The target is an HTH hxlR-type domain-containing protein.

Target sequence: MLIIRDLMVRGYKTFKEFQESGEGISTNILADRLQKLEAGKIILREPEETDGRKINYRLTERGIDLAPVLLELLLWSAKHEQTGAPCELMAQMASNREAVLAETHRRWKDRDPNPLLPPFSSKSSSH

Starting minibinder sequence: SYYSRDRLRMMEFTLRLLRETIRDVRREIREKKSRGEDSSGQERALREVMHVYRLLKRLIDRVRREYAAQ

Predicted starting complex, target first:
Amino acid sequence: MLIIRDLMVRGYKTFKEFQESGEGISTNILADRLQKLEAGKIILREPEETDGRKINYRLTERGIDLAPVLLELLLWSAKHEQTGAPCELMAQMASNREAVLAETHRRWKDRDPNPLLPPFSSKSSSH
Amino acid sequence: SYYSRDRLRMMEFTLRLLRETIRDVRREIREKKSRGEDSSGQERALREVMHVYRLLKRLIDRVRREYAAQ
């Protein structure tokens, strides 16, 4: 689920990006998870156009159909567990599920690298 | 609908992967502690994976009940 989150809402596509996002997960575990997700036809591997040594991962059409599941997990966490996500953004998403899912699907289809959710903390770091 | 049933199967598959990850990360924590190595990163990852596992399982159970009610 965390790799799917990163593919869908963070615009991540490389092993290095997942490794840095999945703090504390060993390379062996990450590689095994990616292999199993690929075997389950949830993700696929693509060689990078400019450097064939680099592998880009992408959700399949079957995999992008998990977007409603991921959205509900995200909203449940924000509502009940104070995850640090901006409360106003989460409320807007909860009121606009259909639009959020449509934009997620568009970004996936068009290979839009812009993240759906910013990496934002709601703590008072602004003072 | 046809997509809804396949989605449930993908959710169940993902839940199994999360369980395997919990087991594997716990094993890595034990191994690092036996070598005197810092395992704090793995402990944070374990908490996150267990949290996601619990939420996904709850959602799966809800979806199953909704399908049974149709």

All structures and outcomes here come from computed predictions of the binding interface, not from measurements.

## Variant 1

Problem: Binder Met10 rests against target Ile42, Arg62 and Leu66. Is predicted binding lost on mutating methionine 10 to tryptophan?

Solution: Yes, predicted binding declines sharply. The binder can no longer be placed reliably on the target, probably because a rigid double ring cannot fit where flexible methionine does. The starting design remains the running best.

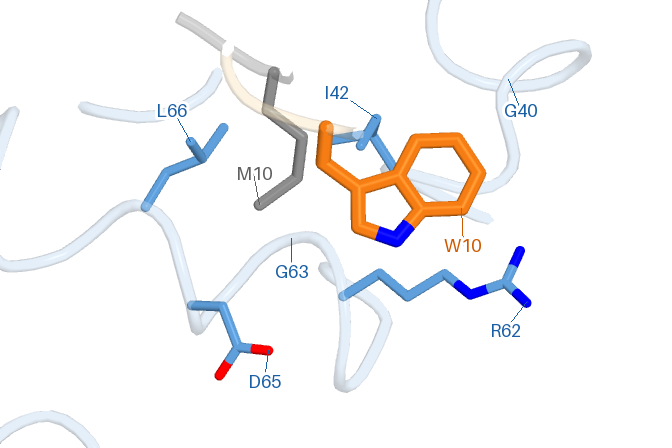
Methionine 10 to tryptophan, with the old side chain gray, the new one orange, and target residues including Ile42, Arg62 and Leu66 blue. In every panel, a dashed line is a polar contact in that particular model; the discussion ignores those that don't recur across predictions.

## Variant 2

Problem: Binder Arg58 lies against target Trp76. Is the arginine 58 to tyrosine variant predicted to be a stronger binder?

Solution: No, it is predicted to bind about as well. Tyr58 makes no lasting contact with the target, which suggests that the original contact contributes little. Arg58 stays.

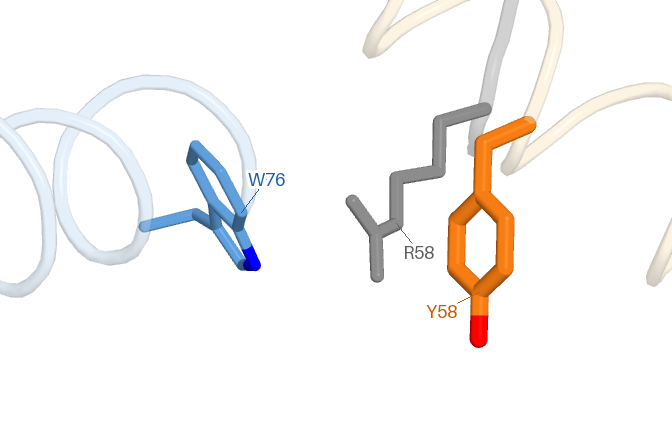
Arginine 58 to tyrosine, beside target Trp76.

## Variant 3

Problem: Binder Ala45, in the second helix, touches target loop residues Gly24 and Ile25. With alanine 45 to tyrosine, would the modelled complex be more or less stable?

Solution: More stable, by prediction. Tyr45 keeps both contacts and adds target Leu2 and Gly22, while binder Val52 also reaches Leu2. The ring probably covers surface that alanine leaves exposed. This becomes the running best.

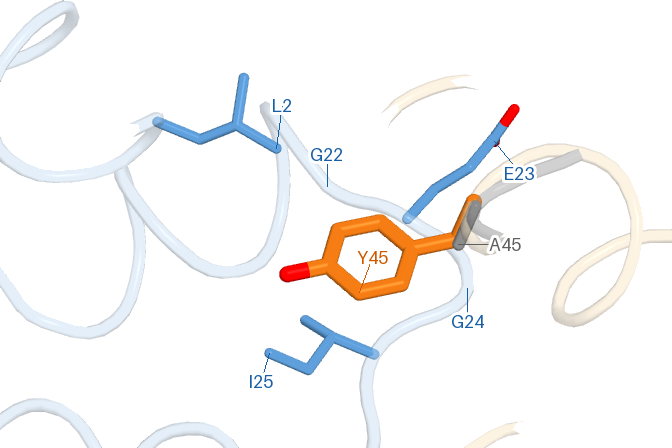
Alanine 45 to tyrosine, with target Leu2 and Gly22 through Ile25.

## Variant 4

Problem: Binder Phe13 sits among target Lys36, Leu37, Gly40 and Ile42, and binder Leu55 meets target Trp76. Is phenylalanine 13 to asparagine, with leucine 55 to isoleucine, likely to harm binding?

Solution: Yes, the pair is predicted to be very harmful. Asn13 has no steady partner, whereas Ile55 keeps target Trp76 and adds Leu73. Losing the aromatic ring from a largely nonpolar patch is the likelier cause, though neither mutation is tested alone. Both are dropped.

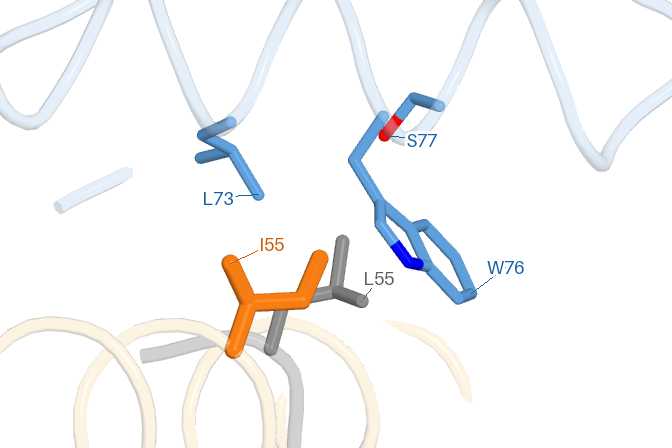
Leucine 55 to isoleucine, with target Leu73, Trp76 and Ser77.

## Variant 5

Problem: Binder Arg7 forms a salt bridge with target Asp65, hydrogen-bonds to its backbone and touches Val69. Binder Arg44 pairs with target Glu23. Assess whether arginine 7 to lysine, with arginine 44 to aspartate, damages predicted binding.

Solution: It does; predicted binding suffers. Lys7 only grazes the target, and Asp44 holds no contact. Both salt bridges vanish, and aspartate may be repelled by target Glu23, but the effects cannot be separated here. Neither mutation is kept.

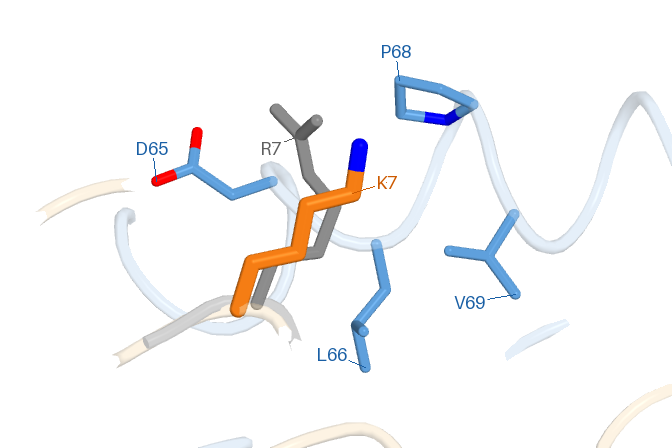
Arginine 7 to lysine, with target Asp65, Pro68 and Val69.

## Variant 6

Problem: Binder Arg7 still engages target Asp65 and Val69. Is predicted binding lost with arginine 7 to serine?

Solution: No, it is preserved in the prediction. Ser7 just brushes target Asp65 and Leu66, while binder Tyr3 gains a possibly compensating contact with target Pro68. This salt bridge seems dispensable, which casts suspicion on position 44 in the previous variant. The running best is unchanged.

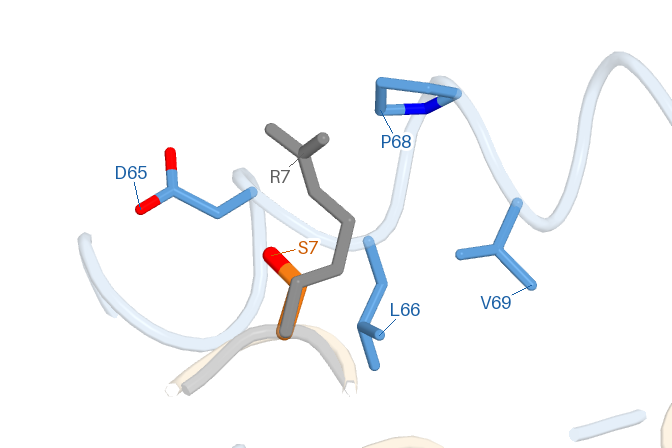
Arginine 7 to serine, with target Asp65, Leu66, Pro68 and Val69.

## Variant 7

Problem: Binder Glu28 hydrogen-bonds to target Ser26 and touches Ile29, and binder Arg58 meets target Trp76. Does glutamate 28 to isoleucine, with arginine 58 to alanine, give a stronger predicted binder?

Solution: No, it is predicted to be much weaker. Ile28 keeps target Ile29 but cannot form the hydrogen bond, and Ala58 loses touch with the target. Since position 58 tolerates tyrosine, the missing bond is a plausible cause, although alanine there is untested alone. Both are discarded.

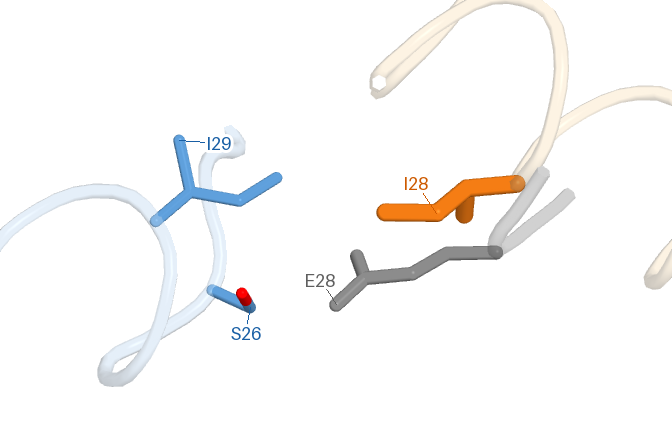
Glutamate 28 to isoleucine, with target Ser26 and Ile29.

## Variant 8

Problem: Binder Thr14, in the first helix, touches target Met1. With threonine 14 to leucine, would the modelled complex be more or less stable?

Solution: About equally stable in the model. Leu14 reaches target Ile4, Ile42 and Leu66, but both it and binder Leu56 give up target Met1. The nonpolar gains and losses may cancel. Thr14 stays.

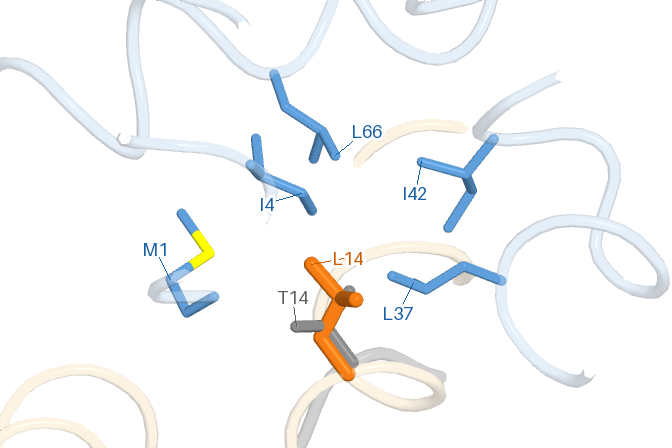
Threonine 14 to leucine, with target Met1, Ile4, Ile42 and Leu66.

## Variant 9

Problem: Binder Thr14 again starts against target Met1. Is threonine 14 to phenylalanine likely to be harmful to binding?

Solution: Yes, the predicted harm is large. Phe14 touches target Met1, Ile4, Leu37, Ile42 and Leu66, yet binder Phe13, Val52 and Leu56 each lose a partner. A space that accepts leucine may be too tight for a ring, which would disturb the surrounding packing. The mutation is dropped.

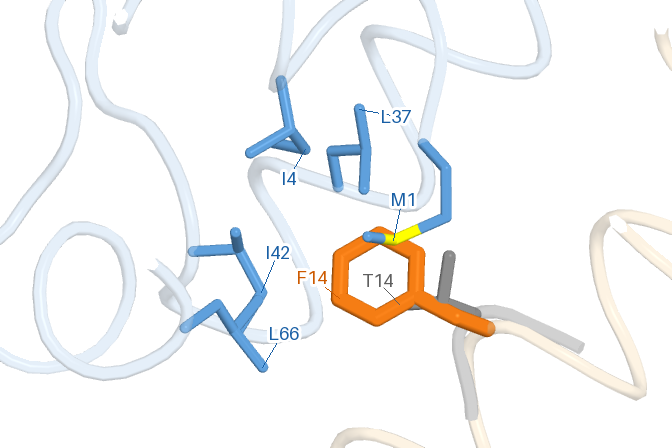
Threonine 14 to phenylalanine, with target Met1, Ile4, Leu37, Ile42 and Leu66.

## Variant 10

Problem: Binder Met11 leans on target Val69. Assess whether methionine 11 to glutamate damages predicted binding.

Solution: It does; predicted binding suffers badly. Glu11 still meets target Val69, but binder Arg7 loses that residue and its salt bridge to target Asp65. A carboxylate is costly to strip of water, so it probably suits this nonpolar spot poorly. Met11 stays.

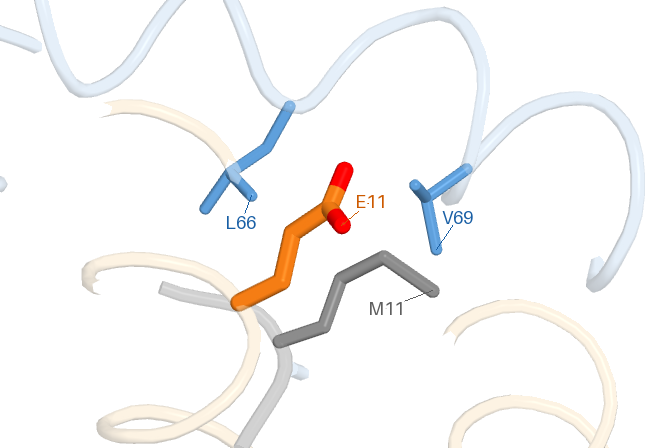
Methionine 11 to glutamate, with target Leu66 and Val69.

## Variant 11

Problem: Binder Gly41 skims target Gly24, and binder Val52 touches target Met1 and Leu2. Is predicted binding lost with glycine 41 to alanine and valine 52 to tryptophan?

Solution: No, the prediction shows a gain. Trp52 keeps both partners and adds target Arg5, Leu70, Leu73 and Leu74, while binder His51 regains a hydrogen bond to target Ser77. Ala41 remains peripheral. Filling a leucine-lined hollow is the likely benefit, though alanine may also steady the helix. Both mutations enter the running best.

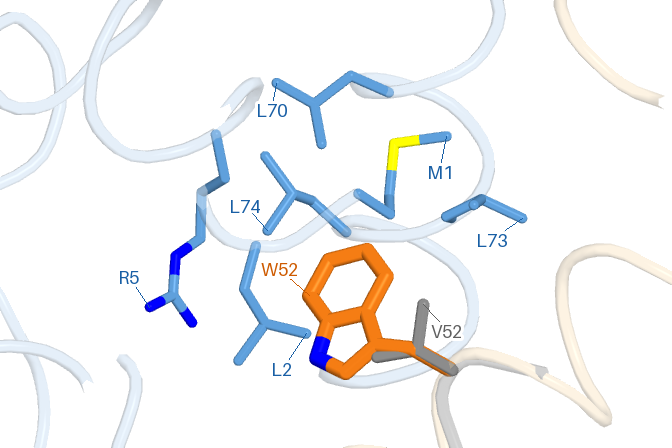
Valine 52 to tryptophan, with target Met1, Leu2, Arg5, Leu70, Leu73 and Leu74.

## Variant 12

Problem: Binder Met10 contacts target Ile42, Arg62 and Leu66, and binder Gln42 lightly meets target Gly24. Does methionine 10 to lysine, with glutamine 42 to glutamate, give a stronger predicted binder?

Solution: No, it is expected to be far weaker. The binder shifts, with Lys10 hydrogen-bonding to the backbone of target Asp65 and Glu42 to target Ser26. Binder Asp6 and Arg7 lose their salt bridges. Putting a charge in methionine's nonpolar seat may drive the movement, though either mutation could contribute. Neither is kept.

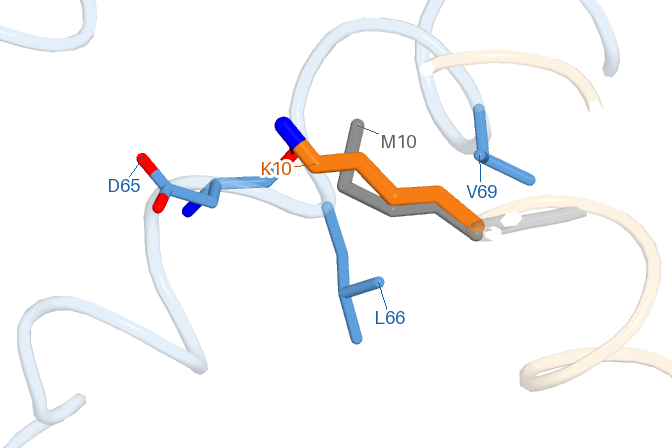
Methionine 10 to lysine, with the old binder laid onto the new pose beside target Asp65, Leu66 and Val69.

## Variant 13

Problem: Binder Tyr45 covers target Leu2, Gly22, Gly24 and Ile25. With tyrosine 45 to methionine, would the modelled complex be more or less stable?

Solution: Less stable, as modelled. Met45 retains only target Ile25. Together with the alanine comparison, this suggests that the glycine-rich loop favors a broad, flat ring over a small or slender side chain. Tyr45 stays.

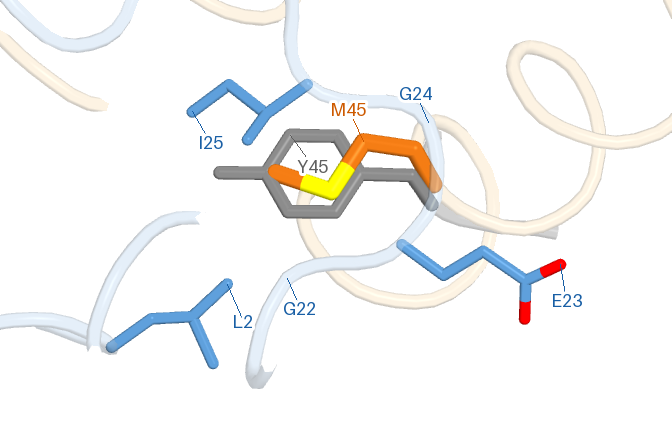
Tyrosine 45 to methionine, with target Leu2 and Gly22 through Ile25.

## Variant 14

Problem: Binder Asp6 forms a salt bridge with target Arg62. Is aspartate 6 to glutamate likely to be harmful to binding?

Solution: No, it is predicted to be neutral. Glu6 keeps the bridge, although binder Met10, Phe13 and His51 shed some packing. The flexible target arginine can probably accommodate either acid. The running best retains Asp6.

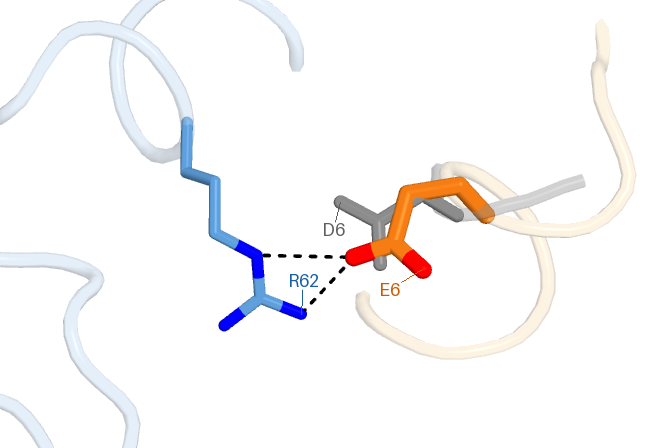
Aspartate 6 to glutamate, beside target Arg62.

## Variant 15

Problem: Binder Asp6 pairs with target Arg62, while binder Glu48 pairs with target Arg5 and touches Leu2. Assess whether aspartate 6 to tyrosine, with glutamate 48 to glutamine, damages predicted binding.

Solution: It does; predicted binding suffers. Tyr6 lies against target Arg62 and hydrogen-bonds to it, and Gln48 keeps target Leu2, but both salt bridges disappear. Binder Phe13 and Trp52 also lose contacts. Neutral groups seem poorer partners for these arginines, though each mutation's share is unknown. Both are dropped.

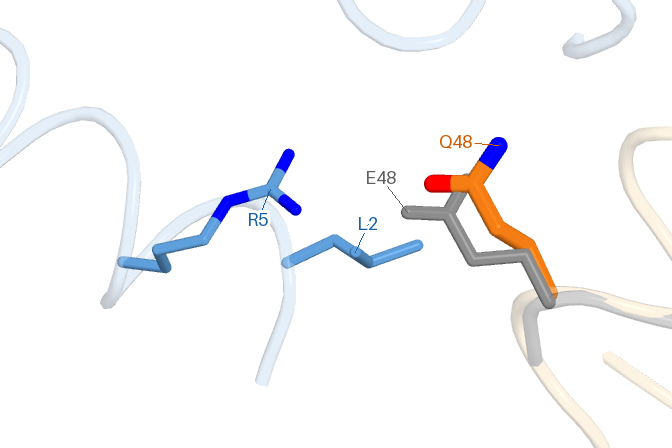
Glutamate 48 to glutamine, with target Leu2 and Arg5.

## Variant 16

Problem: Binder Arg7 holds both the side chain and backbone of target Asp65 and touches Val69. Is predicted binding lost with arginine 7 to glutamine?

Solution: No, predicted binding improves. Gln7 gives up the salt bridge but rests on target Asp65 and keeps the backbone hydrogen bond. Binder Tyr3 now meets target Pro68 and hydrogen-bonds to Glu72. Glutamine may make room for Tyr3 while preserving a bond that lysine and serine lose. This becomes the running best.

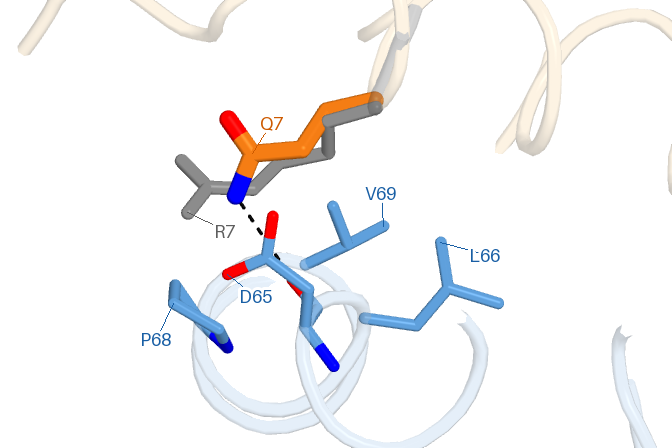
Arginine 7 to glutamine, with target Asp65, Pro68 and Val69.

## Variant 17

Problem: Binder Tyr53 has no consistent contact with the target. Is the tyrosine 53 to histidine variant predicted to be a stronger binder?

Solution: No, it is expected to bind about as well. His53 finds no partner either, so the position probably lies outside the interface. Tyr53 stays.

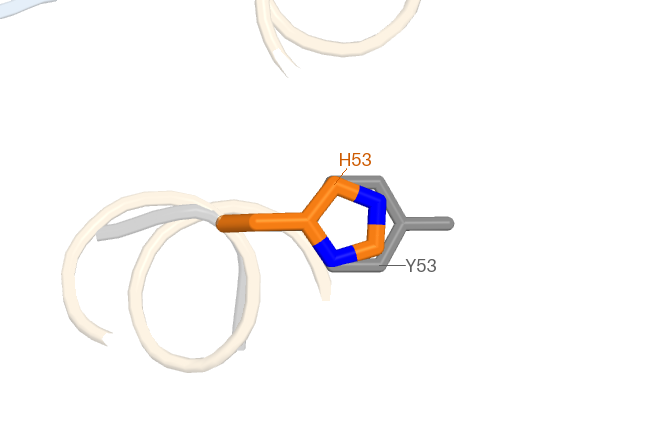
Tyrosine 53 to histidine, with no target residue near enough to draw.

## What the predictions favor

The best design carries alanine 45 to tyrosine, glycine 41 to alanine, valine 52 to tryptophan and arginine 7 to glutamine. It is predicted to bind far better than the start, with a confidently modelled interface.

Final sequence: SYYSRDQLRMMEFTLRLLRETIRDVRREIREKKSRGEDSSAQERYLREVMHWYRLLKRLIDRVRREYAAQ

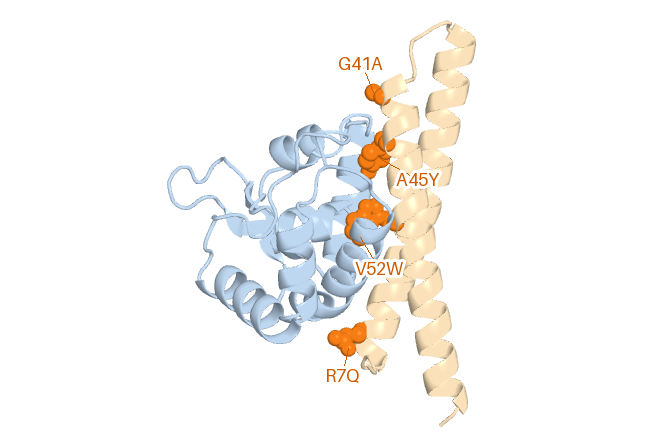
The whole final complex, with the target pale blue, the binder pale orange and side chains that differ from the start as orange spheres.

On the binder's first helix, the predictions favor nonpolar Met10, Met11 and Phe13 against the target surface formed by Leu37, Ile42, Leu66 and Val69, with threonine or leucine at binder position 14. On the second helix they favor large aromatics: Tyr45 across the target's glycine-rich loop and Trp52, introduced alongside Ala41, among the target's leucines.

Around this core, they favor binder Gln7 at the backbone of target Asp65. Paired mutations suggest, less firmly, keeping binder acids at positions 6 and 48 opposite target Arg62 and Arg5, binder Arg44 opposite target Glu23, and binder Glu28 beside target Ser26. Binder positions 53 and 58 appear more tolerant.

The predictions argue against bulky rings at binder positions 10 and 14, against a small or slender residue at 45, and against an acid at 11. A charge at 10 or a small polar residue at 13 is probably also best avoided.